User: The target is 8-oxo-dGTP diphosphatase from Sporomusa: MKEVVAGLIKKNNKLLITRRTFPPELNGKWEFPGGKIEKNETPQQGLEREIFEELSMRVCAREHFMSVRHQHSRGPINLLFYWAEWVEGDAVLTDHDMFAWVDIHELNQYDLAPADAAVAQSLQIVSE

The starting design is a 70-residue minibinder: SVETAQERKERQMIIEIGPNMLEQLIEKAMKAAGDDSDNKETREELRKMLEGMTLKELKKFLKAVLKASQ

In silico complex, binder last:
């Protein structure tokens, strides 16, 4: 199963989302940043590495929030959402064209990818 | 329209809820329904219901809890 990790990265009671430009079907969609978990990594290790590689930020990964699993034409995909705390660095965009630090209750103003939208709804319910 | 293409995809996505999130959802759902937080039968029924949901089911559940909380 292909495993992709995404971070609910918290800084000053806001969460980081980024907007995709690729692939074309996801152009303009917002997501919680992350990437593929490599061999011999924990989800937390993969998240910290991917955020540093993609955004030049250091984060400290915490506990699992939820996962979304579905069948894809190339096999099953498991998307794991983990809490993380921002440690240092300002986001430097490479593969994304925008980022935003967003209050949980304002996440519904963004056109999130389907799994990320469900995560946002879950966060709104459990946070207050 | 009753179901969009996006909603059809969400019926095929299975959710695993982390333990801390699960307990928070149960607490919120019980409060929204006006139920006593000590009702162990209701808590266990909610836990069983939330286990193994599709993404579509979870979104529907979350909308119901949010609406009842208003």
């Amino acid at each position: 199963m292909k495993e992709v990790v995404a971070g609910l990265i918290k800084k000053n009671n806001k969460l980081l989302i980024t907007r995709r430009t690729f692939p074309p079907e996801l152009n303009g969609k917002w997501e919680f940043p992350g990437g593929k978990i490599e061999k011999n990594e924990t989800p937390q290790q993969g998240l910290e590495r991917e955020i540093f590689e993609e955004l030049s930020m250091r984060v400290c990964a915490r506990e699992h929030f939820m996962s979304v699993r579905h069948q894809h034409s190339r096999g099953p995909i498991n998307l794991l959402f983990y809490w993380a705390e921002w440690v240092e660095g300002d986001a430097v965009l490479t593969d994304h064209d925008m980022f935003a630090w967003v209050d949980i209750h304002e996440l519904n103003q963004y056109d999130l990818a389907p799994a990320d939208a469900a995560v946002a709804q879950s966060l709104q319910i459990v946070s207050e | 329209s009753v179901e969009t293409a996006q909603e059809r995809k969400e019926r095929q996505m299975i959710i695993e809820i982390g333990p801390n999130m699960l307990e928070q959802l149960i607490e919120k759902a019980m409060k929204a329904a006006g139920d006593d937080s000590d009702n162990k039968e209701t808590r266990e029924e909610l836990r069983k219901m939330l286990e193994g949901m599709t993404l579509k089911e979870l979104k529907k559940f979350l909308k119901a809890v949010l609406k009842a909380s208003q």

How does it sit on the target?

Model: Every structure and binding effect described here is computed rather than measured. The binder lays a strand alongside a target strand, with Ile14, Glu16 and the loop residue Gly18 making backbone hydrogen bonds to target Arg69, Ser67 and Phe65. Binder helices 2 and 4 cover the neighbouring surface, including target Met66 and the helical stretch from Pro114 to Val126.

User: Binder Gln12 only grazes target Arg69 and His70. What does Gln12 to Lys do?

Model: Predicted binding is essentially unchanged. Lysine grazes the same residues, probably too lightly to matter. The starting design remains the current lead.

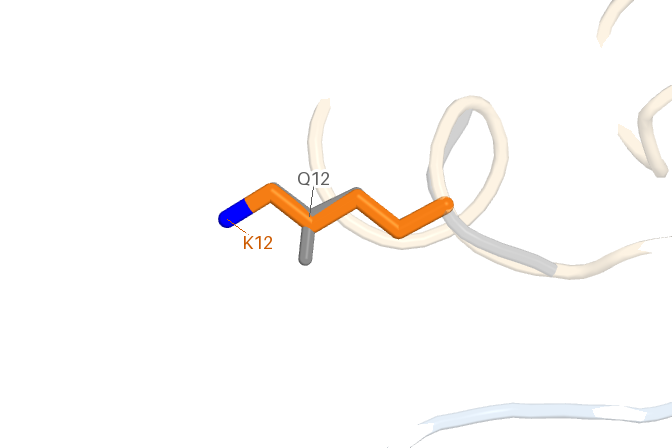
Gln12 to Lys, old side chain gray and new orange, with no target residue (blue in other close-ups) near enough to draw. These views use one predicted model apiece and draw its polar contacts as dashes; only those that persist from model to model count as bonds in the text.

User: What about Ile15 to Asp with Leu55 to His? Ile15 rests on target Met66 and Val68, and Leu55 on target Ala118.

Model: This design is expected to be a far weaker binder, and it cannot be placed reliably on the target. Both edits put polar groups against nonpolar surface, a likely cost, though their effects cannot be separated.

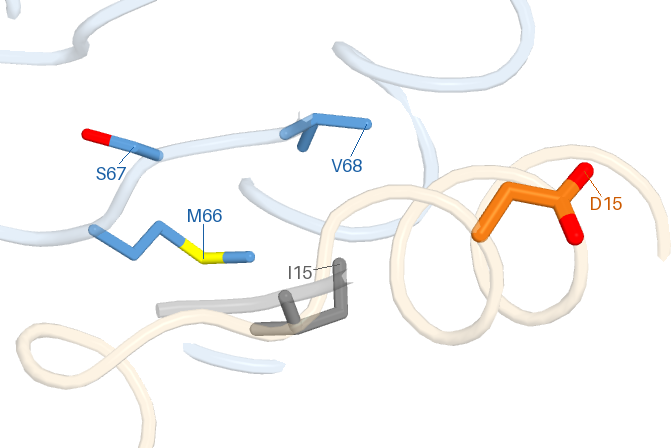
Ile15 to Asp, overlaid on the earlier pose beside target Met66, Ser67 and Val68.

User: And Gln12 to Asn with Glu16 to Pro? Gln12 skims target Arg69 and His70, while Glu16 pairs with the backbone of target Ser67.

Model: Predicted binding is greatly reduced, leaving the pose uncertain. Proline lacks a backbone NH and fits strands poorly, so it may disrupt the pairing, although Asn12 could also contribute.

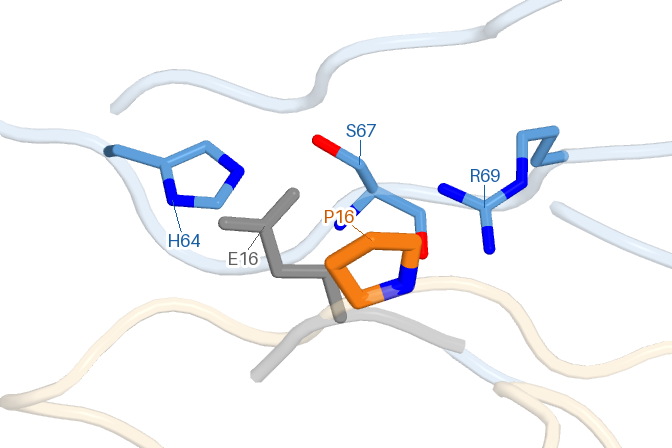
Glu16 to Pro, overlaid on the earlier pose near target His64, Ser67 and Arg69.

User: How about Glu16 to Asp with Ile17 to Val? Beside Glu16's bond to target Ser67, Ile17 lightly brushes target Phe65 and Met66.

Model: The pair underperforms in silico, with no dependable pose. Both side chains get shorter, and aspartate's low preference for strands may loosen this segment.

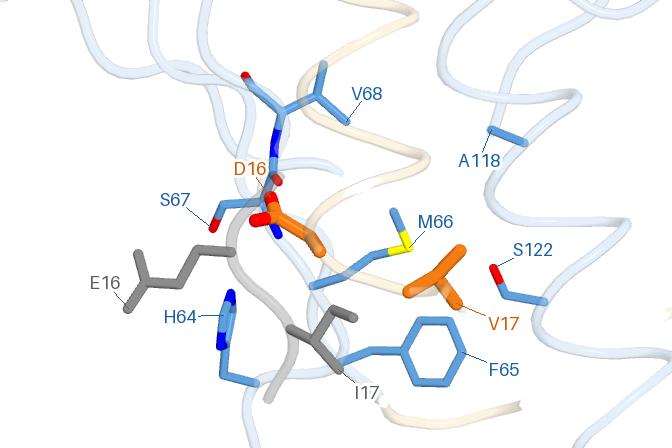
Glu16 to Asp and Ile17 to Val, overlaid on the earlier pose along target His64 through Val68.

User: In binder helix 4, Lys59 contacts target Ala118, while Val65 grazes target Ile125 and Leu66 leans on it. What of Lys59 to Phe, Val65 to Ile and Leu66 to Tyr?

Model: The combination is computed to be unfavorable. Bulkier side chains might crowd the target helix, but the placement is too uncertain to show that.

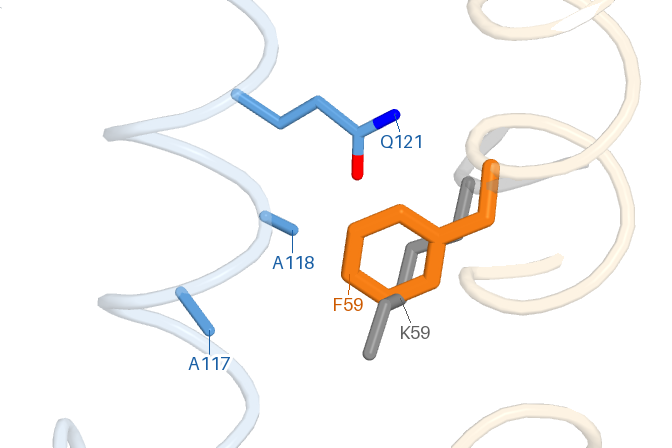
Lys59 to Phe, with target Ala117, Ala118 and Gln121.

User: What happens with Ile17 to Leu and Lys63 to Ala? Ile17 has only faint contact with target Phe65 and Met66, as does Lys63 with target Gln121.

Model: Predicted binding is improved, and this design replaces the start as the current lead. Leu17 settles against target Met66, while Ala63 makes no lasting contact. Binder Met21 also trades target Met66 for Val126. Leucine's shape may reach Met66 better, but neither edit is tested alone.

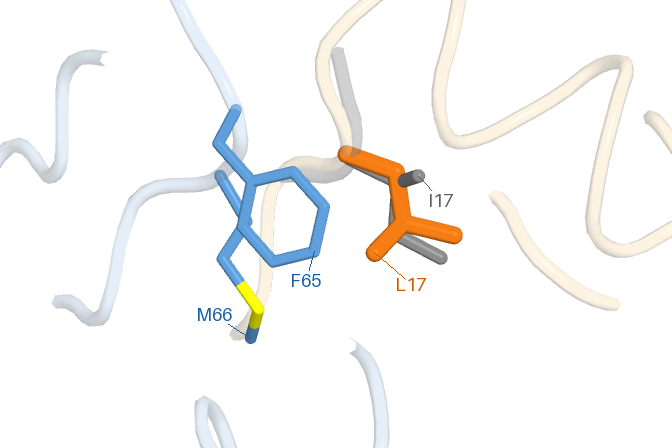
Ile17 to Leu, with target Phe65 and Met66.

User: Binder Met21 now lies against target Phe65, Ser122 and Val126. What does Met21 to Leu do?

Model: It outperforms the current lead in silico by a wide margin and is carried forward. Leu21 keeps those partners and adds target Met66. Binder Leu25 and Leu55 pick up contact with target Val126 and Pro114, respectively, while binder Lys28 loses its packing against target Glu128. The branched, less flexible leucine probably fits more snugly between the target's strand and helix.

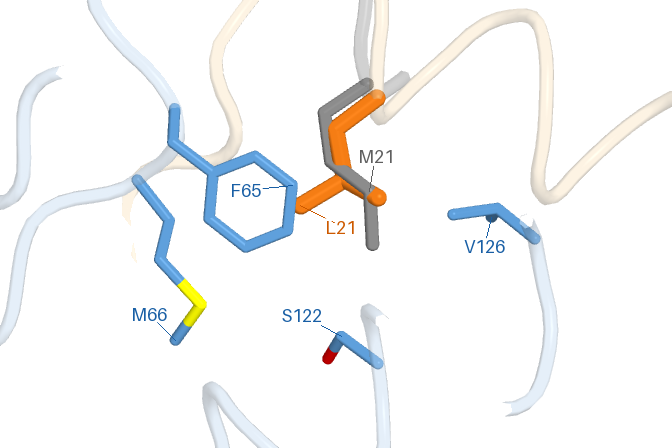
Met21 to Leu, with target Phe65, Met66, Ser122 and Val126.

User: And Glu16 to Gln with Lys28 to Met? Glu16 touches target His64 and pairs with Ser67. Lys28 lies across target Ile125 and Val126 and hydrogen-bonds to the backbone of Glu128.

Model: Together they are predicted to be severely damaging, and no trustworthy pose emerges. Methionine cannot donate lysine's side-chain hydrogen bond, which may matter, but so may the charge lost at binder position 16.

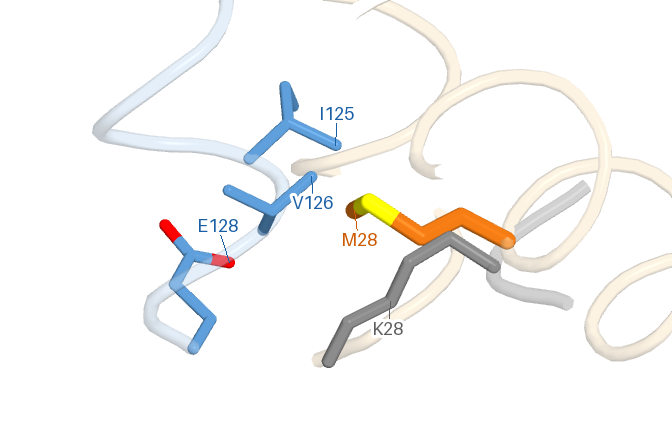
Lys28 to Met, overlaid on the earlier pose near target Ile125, Val126 and Glu128.

User: What about Met13 to Leu, Leu62 to Ile and Leu66 to Val? Met13 covers target Val68 and His70, Leu62 meets target Gln121 and Ser122, and both leucines touch target Ile125.

Model: A much weaker binder is expected, with its position unresolved. All three residues stay hydrophobic, so shape may be the issue. Isoleucine and valine also suit helices less well than leucine does.

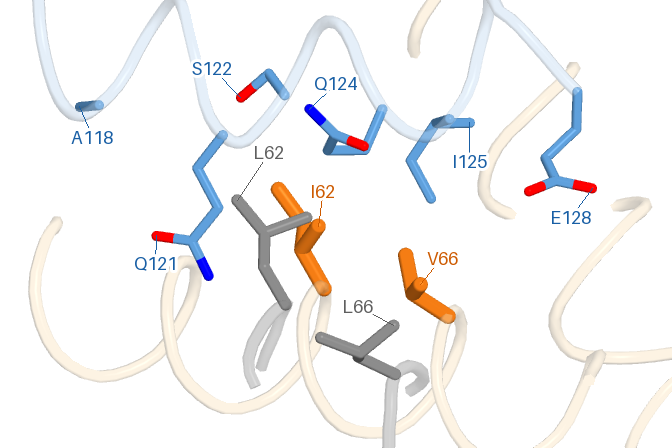
Leu62 to Ile and Leu66 to Val, with target residues including Gln121, Ser122 and Ile125.

User: Consider Ile15 to Val, Gly18 to Ser and Leu58 to Phe. Ile15 sits on target Met66 and Val68, Gly18 pairs with target Phe65, and Leu58 just reaches target Met66 and Ser122.

Model: This set is predicted to be advantageous, and all three edits enter the current lead. Ser18 keeps the backbone pairing, adds a hydrogen bond to the backbone of target Phe65 and nestles against that residue. Phe58 presses on target Met66 and Ala118, while Val15 retains only light contact. Binder Leu21 and Leu62 lose target Ser122, and Leu62 takes over from Leu55 at target Ala118. The added bond and aromatic packing plausibly help, though no single edit can be credited.

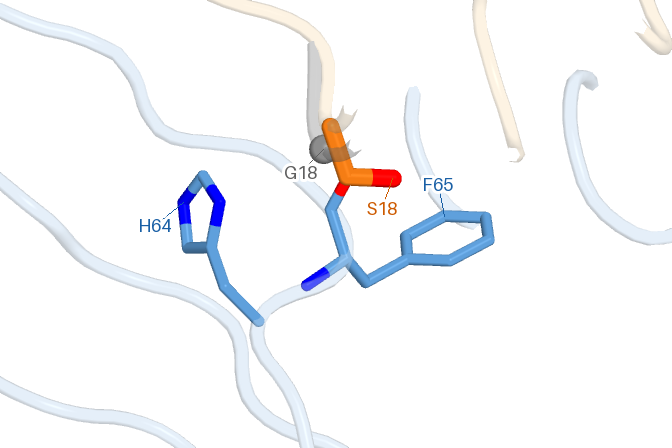
Gly18 to Ser, with target His64 and Phe65.

User: Binder Gln12 now pairs with the backbone of target Gln71, while Asn20 and Ala64 have no regular target partner. What of Gln12 to Lys, Asn20 to Lys and Ala64 to Met?

Model: They are predicted to be tolerated, without a clear gain, so the current lead stands. Lys12 only skims target Arg69 through Gln71, Lys20 brushes target Glu63, and Met64 stays clear. The backbone bond at position 12 appears dispensable.

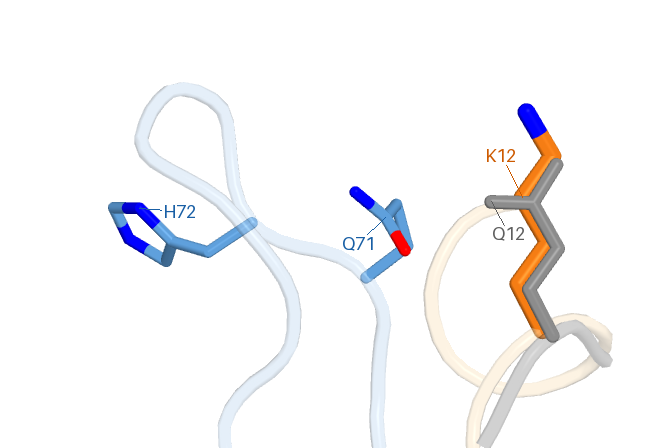
Gln12 to Lys, with target Gln71 and His72.

User: And Lys9 to Arg, Asn20 to Lys and Met30 to Leu? None of the old residues consistently touches the target.

Model: Predicted binding stays about level, and the edits are not kept. The replacements make no sustained contact either, which likely explains it.

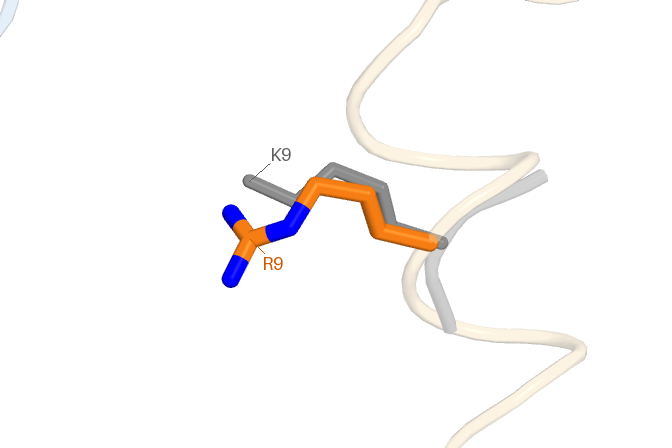
Lys9 to Arg, with no target residue close enough to draw.

User: What about Lys9 to Arg, Leu25 to Ile and Leu66 to Lys? Lys9 is off the interface, Leu25 meets target Ile125 and Val126, and Leu66 meets target Gln121, Gln124 and Ile125.

Model: The design roughly matches the current lead in silico and does not replace it. Arg9 stays off the interface, and Ile25 and Lys66 make only glancing contact. New contacts elsewhere may compensate, including binder Glu10 with target Pro114 and binder Lys59 with target Ala118.

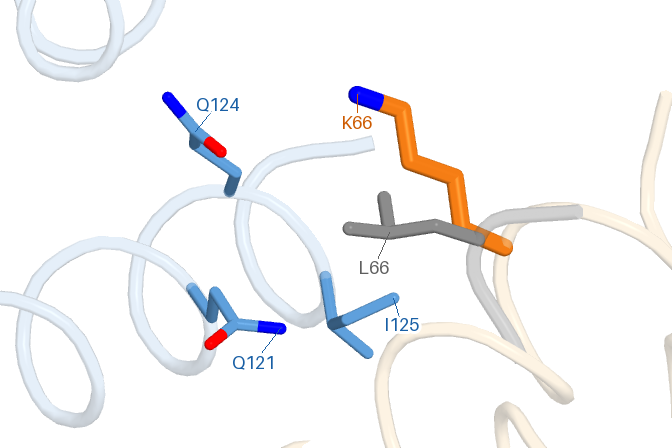
Leu66 to Lys, with target Gln121, Gln124 and Ile125.

User: How do Met13 to Gln, Ser18 to Ile and Leu66 to Ser fare? Met13 rests on target Val68 and His70, Ser18 bonds to target Phe65, and Leu66 lies against target Gln121, Gln124 and Ile125.

Model: They are computed to be highly unfavorable. The binder shifts, none of the new residues holds a target contact, and binder Ile14 and Leu17 lose their packing with target Arg69 and Met66. Removing nonpolar contacts together with serine's hydrogen bond probably weakens several anchors at once.

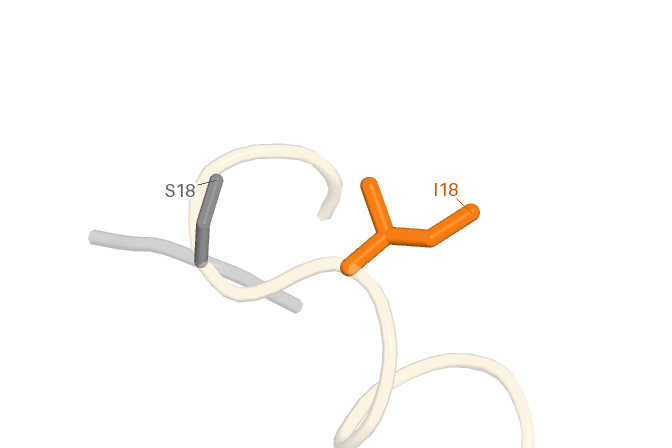
Ser18 to Ile, with the earlier binder overlaid on the new pose and no target residue near enough to draw.

User: And Gln12 to Asp, Ile14 to Ser and Leu21 to Met? Gln12 pairs with target Gln71, and Ile14 pairs with target Arg69 while leaning on both. Leu21 touches target Phe65, Met66 and Val126.

Model: Predicted binding falls sharply. The backbone bonds survive, but Ser14 loses isoleucine's side-chain contacts, and Met21 exchanges target Met66 for Ser122. This fits the earlier preference for Leu21 without isolating it, and suggests that strand pairing needs side-chain support.

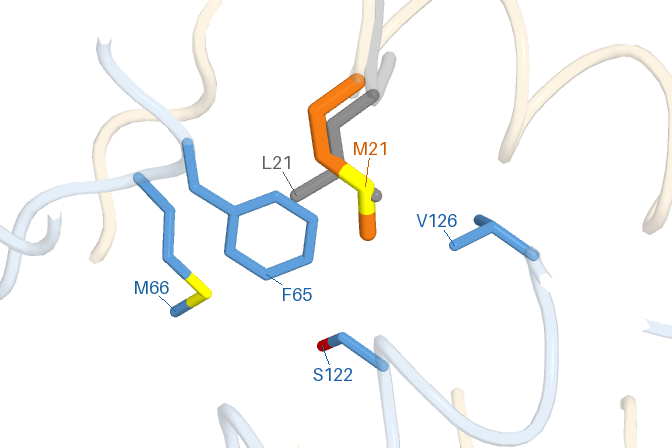
Leu21 to Met, with target Phe65, Met66, Ser122 and Val126.

User: Binder Leu25 sits against target Ile125 and Val126. What does Leu25 to Phe do?

Model: It underperforms the current lead in silico. Phe25 keeps those partners and adds target Ser122, but binder Lys28 loses target Val126. The ring may be too bulky here, displacing its neighbour.

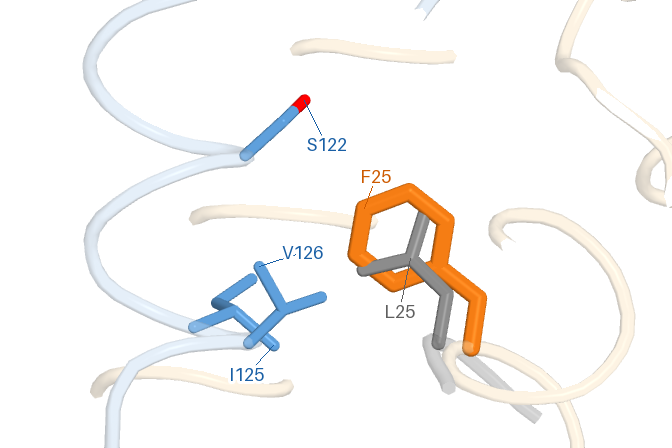
Leu25 to Phe, with target Ser122, Ile125 and Val126.

User: Which design is best overall?

Model: The best carries Ile15 to Val, Ile17 to Leu, Gly18 to Ser, Met21 to Leu, Leu58 to Phe and Lys63 to Ala. It is expected to be a far stronger binder than the start, and its interface is modelled with confidence.

Its sequence is: SVETAQERKERQMIVELSPNLLEQLIEKAMKAAGDDSDNKETREELRKMLEGMTLKEFKKFLAAVLKASQ

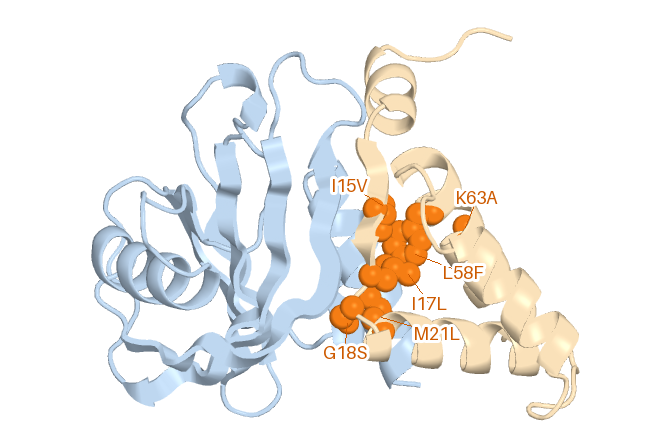
The whole complex, target pale blue and binder pale orange, with side chains that differ from the start as orange spheres.

User: What does this target want from a binder?

Model: The predictions favor backbone pairing from binder positions 14, 16 and 18 to target Arg69, Ser67 and Phe65, supported by nonpolar Met13 and Ile14 and by Ser18's extra hydrogen bond. They also favor hydrophobic cover around target Met66. Binder Leu21 has the clearest support there, while Leu17 and Phe58 arrive only alongside other edits. On the target helix, binder Leu55 covers the Pro114 end, and Leu25, Lys28 and Leu62 cover the Ile125 end, with lysine also supplying a hydrogen bond.

Binder positions 9, 12, 20, 30 and 64 look permissive, and Ile25 and Lys66 are tolerated in combination. The predictions argue against phenylalanine at 25. Less certainly, because the edits come in groups, they discourage replacing Glu16 or Lys28, putting polar residues at 13, 14, 15 or 55, and using isoleucine at 18 or 62.